A tyrosine on a loop of the target, with acidic residues nearby, was the landmark of this site, which otherwise lay mostly on helices. The target was an antitoxin epsilon/PezA domain-containing protein from Fusobacteriales, and the binder was a nanobody. Every structure and effect on binding here was a prediction, presumably a reasonable guess but never a measurement.

Target sequence: MASLYEINLRREILREKSAEILADYDKYLDENNISYESLNPVRVLEKIISEIYRNIFKPEYETIEKLNEANIKLDLALEVLKKLN

Starting nanobody: EVQLQASGGGLVQAGGSLRLSCAASGRTRNLFASAWFRQAPGKEREFVTAIRWKSGSTSYTDSVKGRFTISRDNAKNTVYLEMNSLKPEDTAVYYCATTPGISDYNPYDEFYYLYWGQGTQVTVSS

Predicted structure:
């Protein structure tokens, strides 16, 4: 079982990573003149990333398994955003 | 990236007024909402007020309604907090925060704001 210190270190890394990907998403919308209010094909990515950003320090993310799942979601979202750019 | 610079804090007597400013720079084109939070010594950071950039729609925590007014200047990418009838319990570091649009926005929750300023101290003496 990972220590609370290791869990919280990974949580902080994932929060920073999710914030960076949200900034990339914002850049994508801006460069393509897409408003946040319009339907767009990648809105689901924003929902996934922002859920992690908001909740990473909540109890549902207190295990290594959940942190690994979150990291996989963030990697997939980043991969999709790179292909769109 | 968005950088926020808060200013306008200071020492004021109870009943007095202050005006805080929060200037945004960087990628500001898609900013959706901005807010003020405050943190008193030994307490958790709490919501004060928020404004939506396009509509100008506002939200306030109950303890500041009628005394505080948030406003924005879209041309300057700046939000203001006019604080009147200040009380000693308003003493805190005031932080501005902003976010581009995100799903299921909740103005009261600090984790809905992606970018944060460093804060400005407000001290209200009795």
């Amino acid at each position: 079982m990972a220590s609370l210190y290791e869990i919280n270190l990974r949580r902080e890394i994932l929060r920073e990573k999710s914030a960076e990907i949200l900034a990339d998403y914002d850049k994508y919308l801006d460069e393509n003149n897409i408003s946040y209010e319009s339907l767009n094909p990648v809105r689901v990515l924003e929902k996934i990333i922002s859920e992690i950003y908001r909740n990473i320090f909540k109890p549902e993310y207190e295990t290594i398994e959940k942190l690994n799942e979150a990291n996989i979601k963030l990697d997939l979202a980043l991969e999709v955003l790179k292909k769109l750019n | 990236e968005v950088q926020l610079q808060a200013s306008g804090g200071g020492l004021v007597q109870a009943g007095g007024s202050l005006r805080l400013s929060c200037a945004a720079s960087g990628r500001t084109r898609n900013l959706f909402a901005s807010a003020w939070f405050r943190q008193a010594p030994g307490k958790e950071r709490e919501f004060v007020t928020a404004i939506r950039w396009k509509s100008g729609s506002t939200s306030y925590t109950d303890s500041v309604k009628g005394r505080f007014t948030i406003s924005r200047d879209n041309a300057k990418n700046t939000v203001y907090l006019e604080m009147n009838s200040l009380k000693p319990e308003d003493t805190a570091v005031y932080y501005c925060a902003t976010t581009p649009g995100i799903s299921d926005y909740n103005p009261y929750d600090e984790f809905y704001y992606l970018y944060w300023g460093q804060g400005t101290q407000v001290t209200v003496s009795s």

Numbering ran sequentially along each chain, without an antibody scheme. Initially, the binder's CDR1 met the target's Lys27, Asp30 and Tyr36, while CDR3 stretched from that tyrosine to Arg15 and Arg54. Each mutant was built on and compared with the reference, the best design so far.

## Mutant 1: I102V

The binder's Ile102, in CDR3, only grazed the target's Tyr36 and Glu46. Shortening it to valine was predicted to be harmless. No reliable pose emerged, but the lost carbon had probably contributed little.

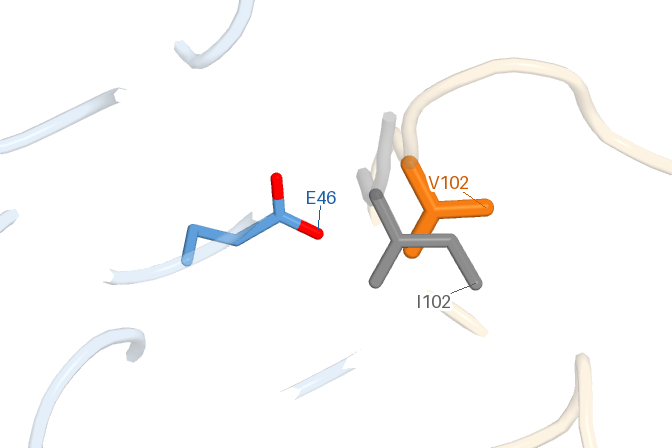
I102V is shown near the target's Glu46, with the old side chain gray, the new one orange and target residues blue, as in all close-ups. Here and below, any dashes link polar atoms that lie close in one sampled model; a bond that most other predictions lack is treated as absent in the text.

## Mutant 2: N30Q/I102N

The binder's Asn30, in CDR1, rested against the target's Tyr36, which Ile102 brushed. The pair of amide swaps was predicted to be tolerated, with no real gain. An uncertain pose left the new contacts unknown.

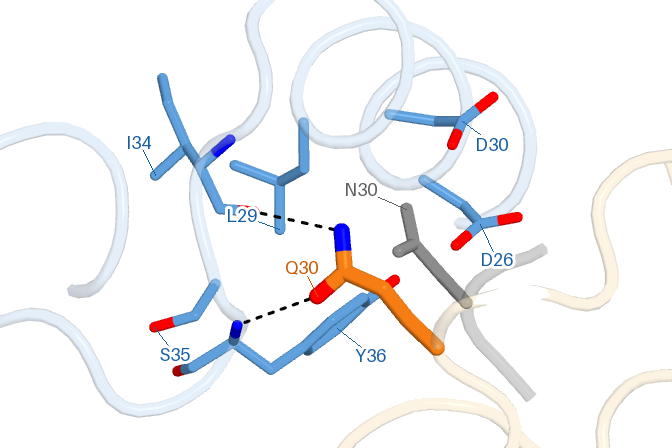
N30Q is shown with target residues including Asp26, Asp30 and Tyr36.

## Mutant 3: N30L/L114P

Asn30 lay against the target's Tyr36, and Leu114, in CDR3, against its Ala19 and Leu22. This mutant was computed to be unfavorable and had no dependable pose. Proline may have distorted the loop, or leucine may have suited the acidic surroundings of position 30 poorly.

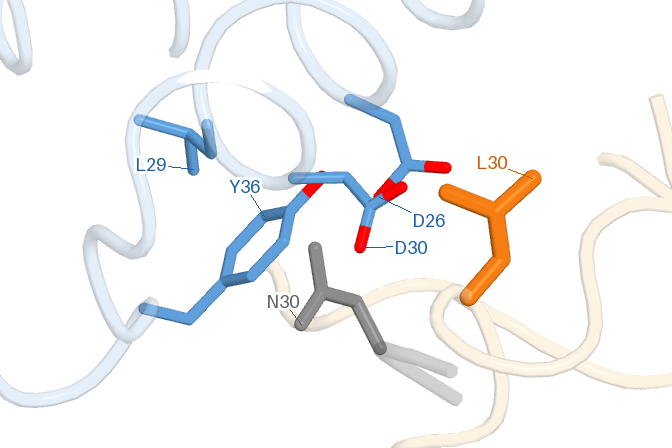
N30L is laid onto the earlier pose beside the target's Asp26, Leu29, Asp30 and Tyr36.

## Mutant 4: F111Y

The binder's Phe111, in CDR3, leaned on the target's Arg15 and Arg54. Tyrosine was predicted to be neutral. It kept both contacts and hydrogen-bonded to Arg15, a bond perhaps worth little where water could compete.

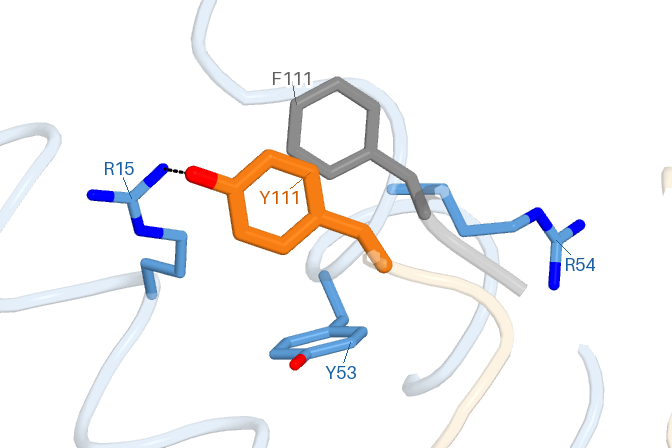
F111Y is shown with the target's Arg15, Tyr53 and Arg54.

## Mutant 5: R29E/G101D

Arg29, in CDR1, formed a salt bridge with the target's Asp30, while Gly101, in CDR3, skimmed its Tyr36 and Glu46. The result was a predicted loss. The pose was unreliable, but both swaps put negative charge near target acids, making repulsion plausible.

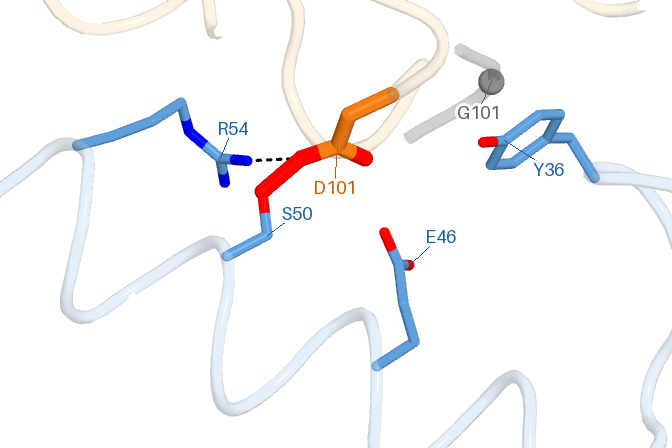
G101D is shown with the target's Tyr36, Glu46, Ser50 and Arg54.

## Mutant 6: Y112D/Y113R

In CDR3, Tyr112 lay against and hydrogen-bonded to the target's Arg54, and the backbone of Tyr113 bonded to its Tyr53. Replacing both was predicted to be damaging. No trustworthy pose explained why, although the rings may have supported the interface or the loop itself.

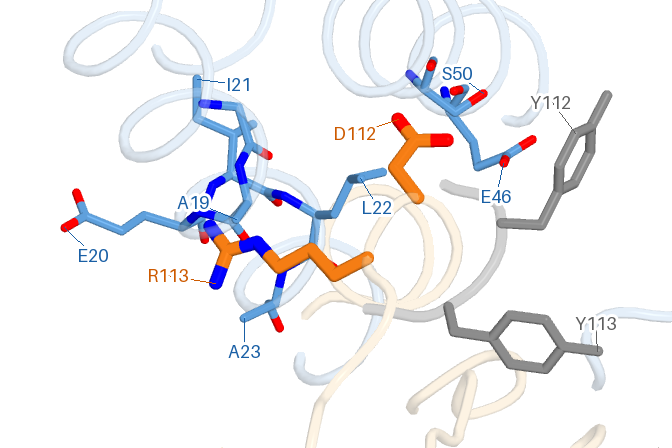
Y112D/Y113R is laid onto the earlier pose, with target residues including Ala19, Leu22 and Ser50.

## Mutant 7: G101F/I102R

Gly101 and Ile102 made only glancing contact with the target's Tyr36 and Glu46. These swaps brought a large predicted gain, and the mutant became the reference. Phe101 nestled against the target's Leu22, Tyr25, Asp26, Tyr36 and Glu46, while Arg102 lay along Tyr36 and formed a salt bridge with Glu37. Filling space and pairing charges apparently outweighed the hydrogen bonds lost by the binder's Ser103 and Tyr112, though the credit could not be divided.

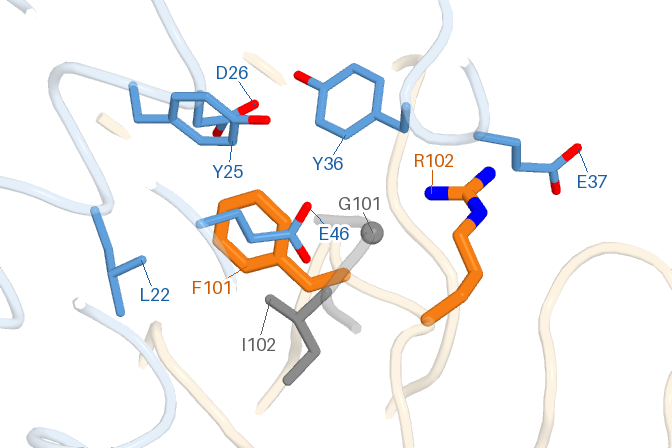
G101F/I102R is shown with target residues including Leu22, Tyr36, Glu37 and Glu46.

## Mutant 8: F101L/R102V

Phe101 covered the target patch around Leu22 and Tyr36, and Arg102 paired with its Glu37. The smaller side chains were computed to be strongly unfavorable. Leu101 reached only Leu22 and Glu46. Val102 touched Tyr36 and made a backbone bond to Glu46, but could not replace the salt bridge. Either loss might have mattered.

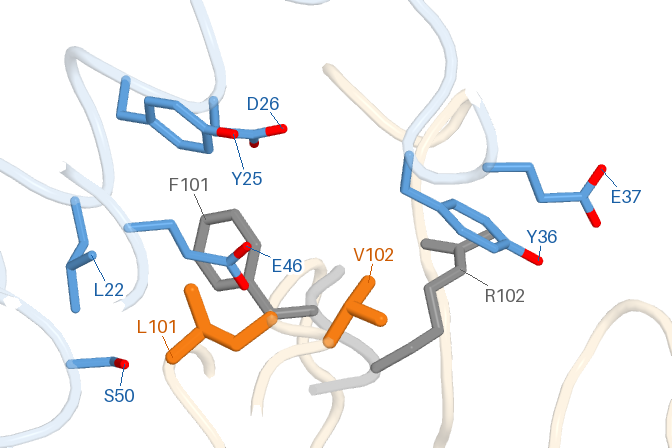
F101L/R102V is shown with target residues including Leu22, Tyr36, Glu37 and Glu46.

## Mutant 9: R102V

Here only Arg102, the partner of the target's Tyr36 and Glu37, was exchanged. Valine was predicted to be very harmful. Although no firm pose resulted, this isolated the arginine's value, which likely lay in its reach and charge. The same valine had cost nothing when it replaced isoleucine.

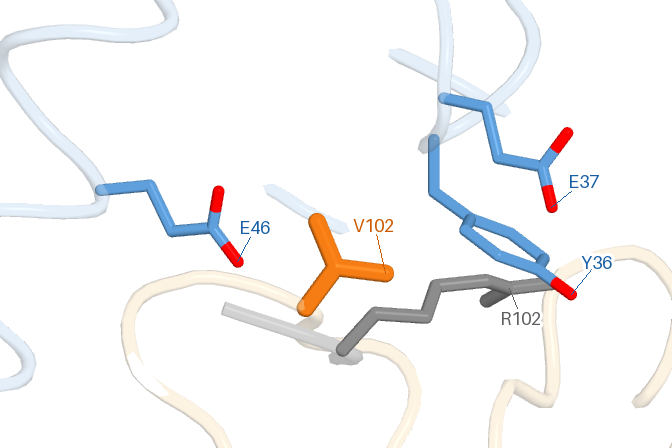
R102V is shown with the target's Tyr36, Glu37 and Glu46.

## Mutant 10: P100F

The binder's Pro100, in CDR3, sat against the target's Asp26 and Tyr36. Phenylalanine was predicted to be advantageous and was carried forward. It kept those contacts and added Leu22 and Tyr25, while the neighboring Phe101 shifted toward the target's Ser50 and Tyr53. Together the rings probably buried more surface.

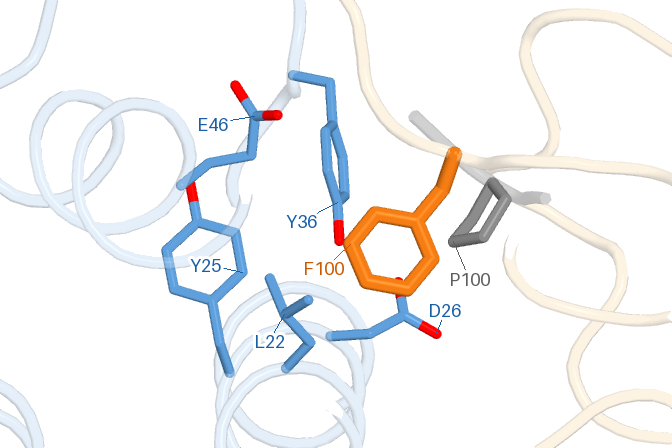
P100F is shown with the target's Leu22, Tyr25, Asp26, Tyr36 and Glu46.

## Mutant 11: R52E/R102P

Arg52, in CDR2, had no lasting target contact, whereas Arg102 paired with the target's Glu37 and touched Tyr36. A large predicted loss followed. Glu52 made no steady contact either, and Pro102 kept only Tyr36. The missing salt bridge fitted the R102V result, though the charge reversal at 52 may have contributed.

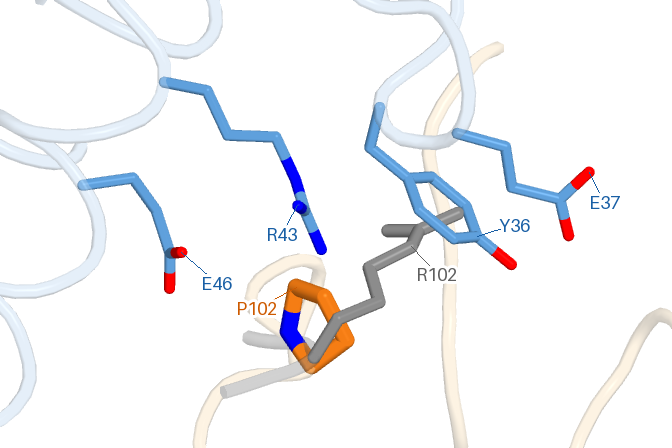
R102P is shown with the target's Tyr36, Glu37, Arg43 and Glu46.

## Mutant 12: Y108T/F111D

Tyr108, in CDR3, had no steady target partner, and Phe111 rested on the target's Arg15 and Arg54. The mutant was predicted to be severely damaging. Asp111 formed a salt bridge with Arg15, but the binder's Asp104 lost its own with Arg54. A ring may have served these arginines better than a charge, or Tyr108 may have braced the loop.

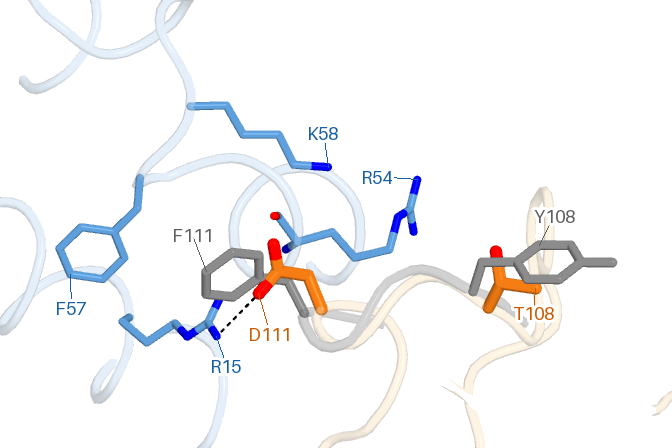
Y108T/F111D is shown with the target's Arg15, Arg54, Phe57 and Lys58.

## Mutant 13: S103R

Ser103, in CDR3, hydrogen-bonded to the target's Glu46 and touched its Lys47. Arginine was computed to be highly unfavorable. The pose was uncertain, but a long cation may have been crowded here, or repelled by Lys47.

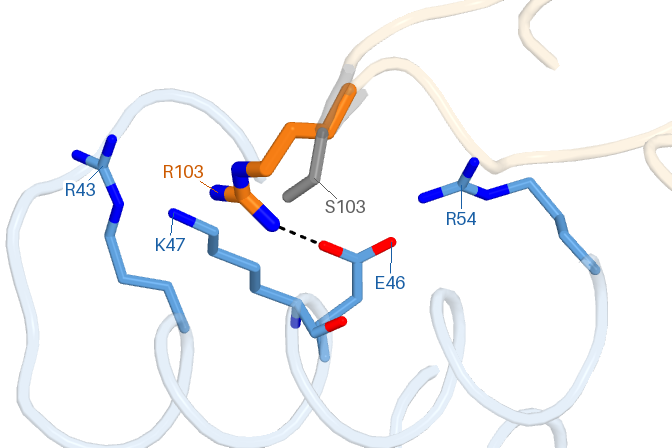
S103R is shown with the target's Arg43, Glu46, Lys47 and Arg54.

## Mutant 14: D104G/F111Y

Asp104, in CDR3, formed salt bridges with the target's Lys47 and Arg54, and Phe111 met its Arg15 and Arg54. The pair was predicted to be helpful and entered the reference. Gly104 gave up the bridges, while Tyr111 added contact with the target's Phe57. The backbones of Arg102 and Ser103 gained bonds to the target's Glu46 and Arg54, respectively. Glycine perhaps let the loop settle, since F111Y alone had been neutral, though in a different background.

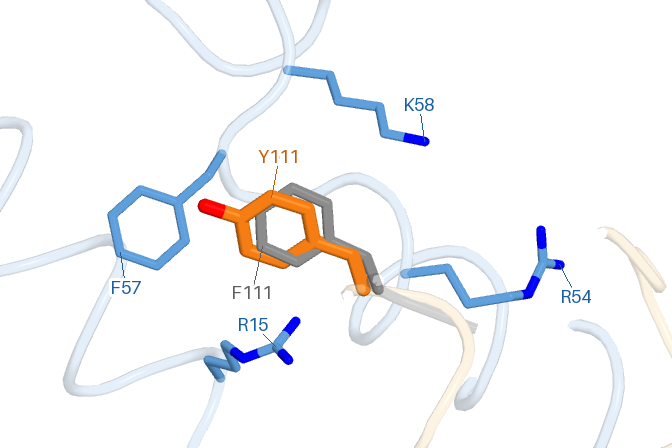
F111Y is shown with the target's Arg15, Arg54, Phe57 and Lys58.

## Mutant 15: A33V/F101L

Ala33, in CDR1, made no steady target contact, while Phe101 touched the target's Leu22, Glu46, Ser50, Tyr53 and Arg54. This mutant gave a predicted gain and became the reference. Val33 also lacked a steady partner, and Leu101 retained Leu22, Ser50 and Arg54. The binder's Phe100 now reached the target's Ala23, and Ser103 bonded to Ser50. Unlike in mutant 8, leucine had Phe100 and Arg102 beside it and may have fitted better, although Val33 could have helped indirectly.

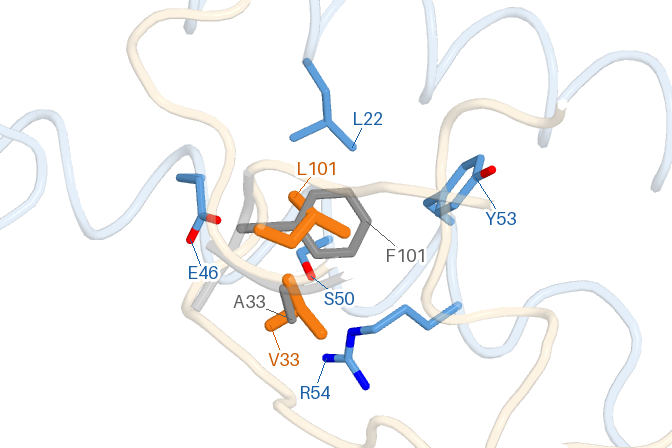
A33V/F101L is shown with the target's Leu22, Glu46, Ser50, Tyr53 and Arg54.

## Mutant 16: F100L/S103G

Phe100 spanned the target's Leu22, Ala23, Asp26 and Tyr36, and Ser103 bonded to its Glu46 and Ser50. Trimming both was predicted to be very harmful. Leu100 no longer reached Leu22 or Ala23, and Gly103 lost the hydrogen bonds. Either deficit could have been responsible.

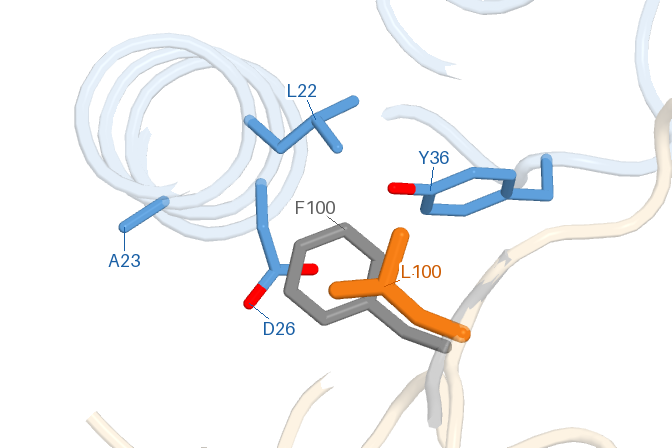
F100L is shown with the target's Leu22, Ala23, Asp26 and Tyr36.

## Mutant 17: L101R/S103Y

Leu101 lay against the target's Leu22, Ser50 and Arg54, while Ser103 bonded to its Glu46 and Ser50. The outcome was a large predicted loss. Arg101 formed salt bridges with the target's Asp26 and Glu46, but both it and Phe100 lost Leu22, and Tyr103 made none of serine's hydrogen bonds. The new charge pairs apparently could not repay the disrupted fit.

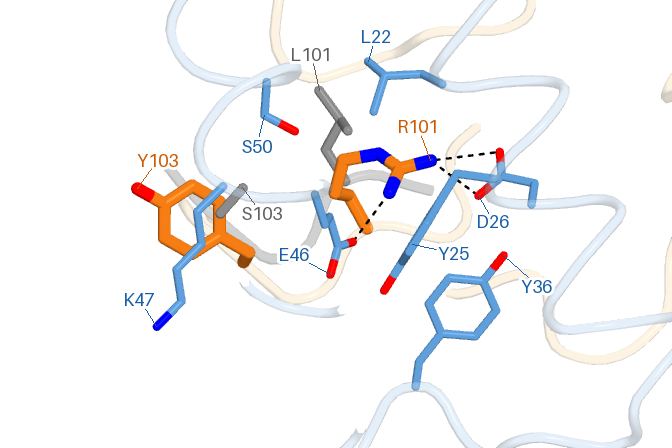
L101R/S103Y is shown with target residues including Leu22, Asp26, Glu46 and Ser50.

## Mutant 18: R29K/F100Y

Arg29 engaged the target's Asp30 and Asn33, and Phe100 covered its Leu22, Ala23, Asp26 and Tyr36. These swaps were predicted to be tolerated without gain, so the reference stood. Lys29 kept the salt bridge and the bond to Asn33, while Tyr100 hydrogen-bonded to the backbone of Leu22 and Ala23. Preserving the charge and the ring probably preserved what mattered.

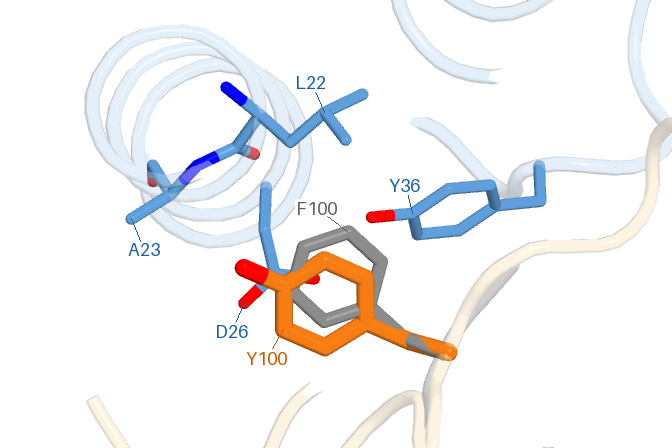
F100Y is shown with the target's Leu22, Ala23, Asp26 and Tyr36.

## What the target wanted

The best design was mutant 15, which carried A33V/P100F/G101L/I102R/D104G/F111Y. It had a confidently modelled interface and a large predicted gain over the start.

Final nanobody: EVQLQASGGGLVQAGGSLRLSCAASGRTRNLFVSAWFRQAPGKEREFVTAIRWKSGSTSYTDSVKGRFTISRDNAKNTVYLEMNSLKPEDTAVYYCATTFLRSGYNPYDEYYYLYWGQGTQVTVSS

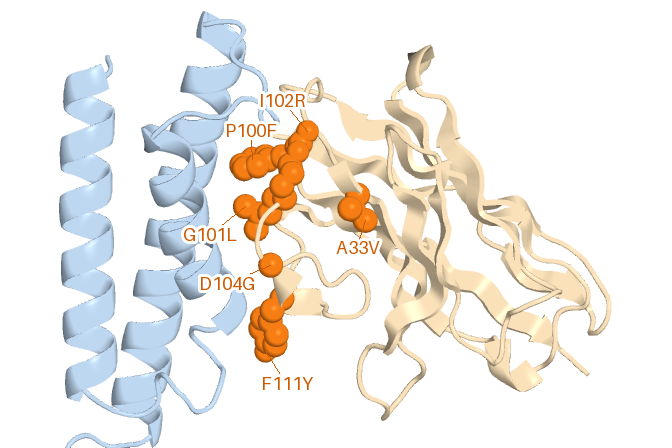
The whole final complex is shown with the target pale blue, the binder pale orange and the changed side chains as orange spheres.

The predictions favored an interface centered on binder positions 100 to 103. They called for an aromatic ring at 100, between the target's Leu22 and Tyr36, and a hydrophobic side chain at 101, with leucine suitable beside Phe100. Position 102 wanted arginine to reach the target's Glu37, and 103 a small serine to bond with its Glu46 and Ser50. On the flanks, the better designs kept a positive charge at 29 facing the target's Asp30 and a ring at 111 against its Arg15 and Arg54, with glycine accepted at 104.

The predictions argued against shortening Arg102 or enlarging Ser103. Less certainly, because the swaps came in pairs, they disfavored acids at 29 or 101, proline at 114, losing the tyrosines at 112 and 113, and trading hydrophobic packing at 101 or 111 for salt bridges.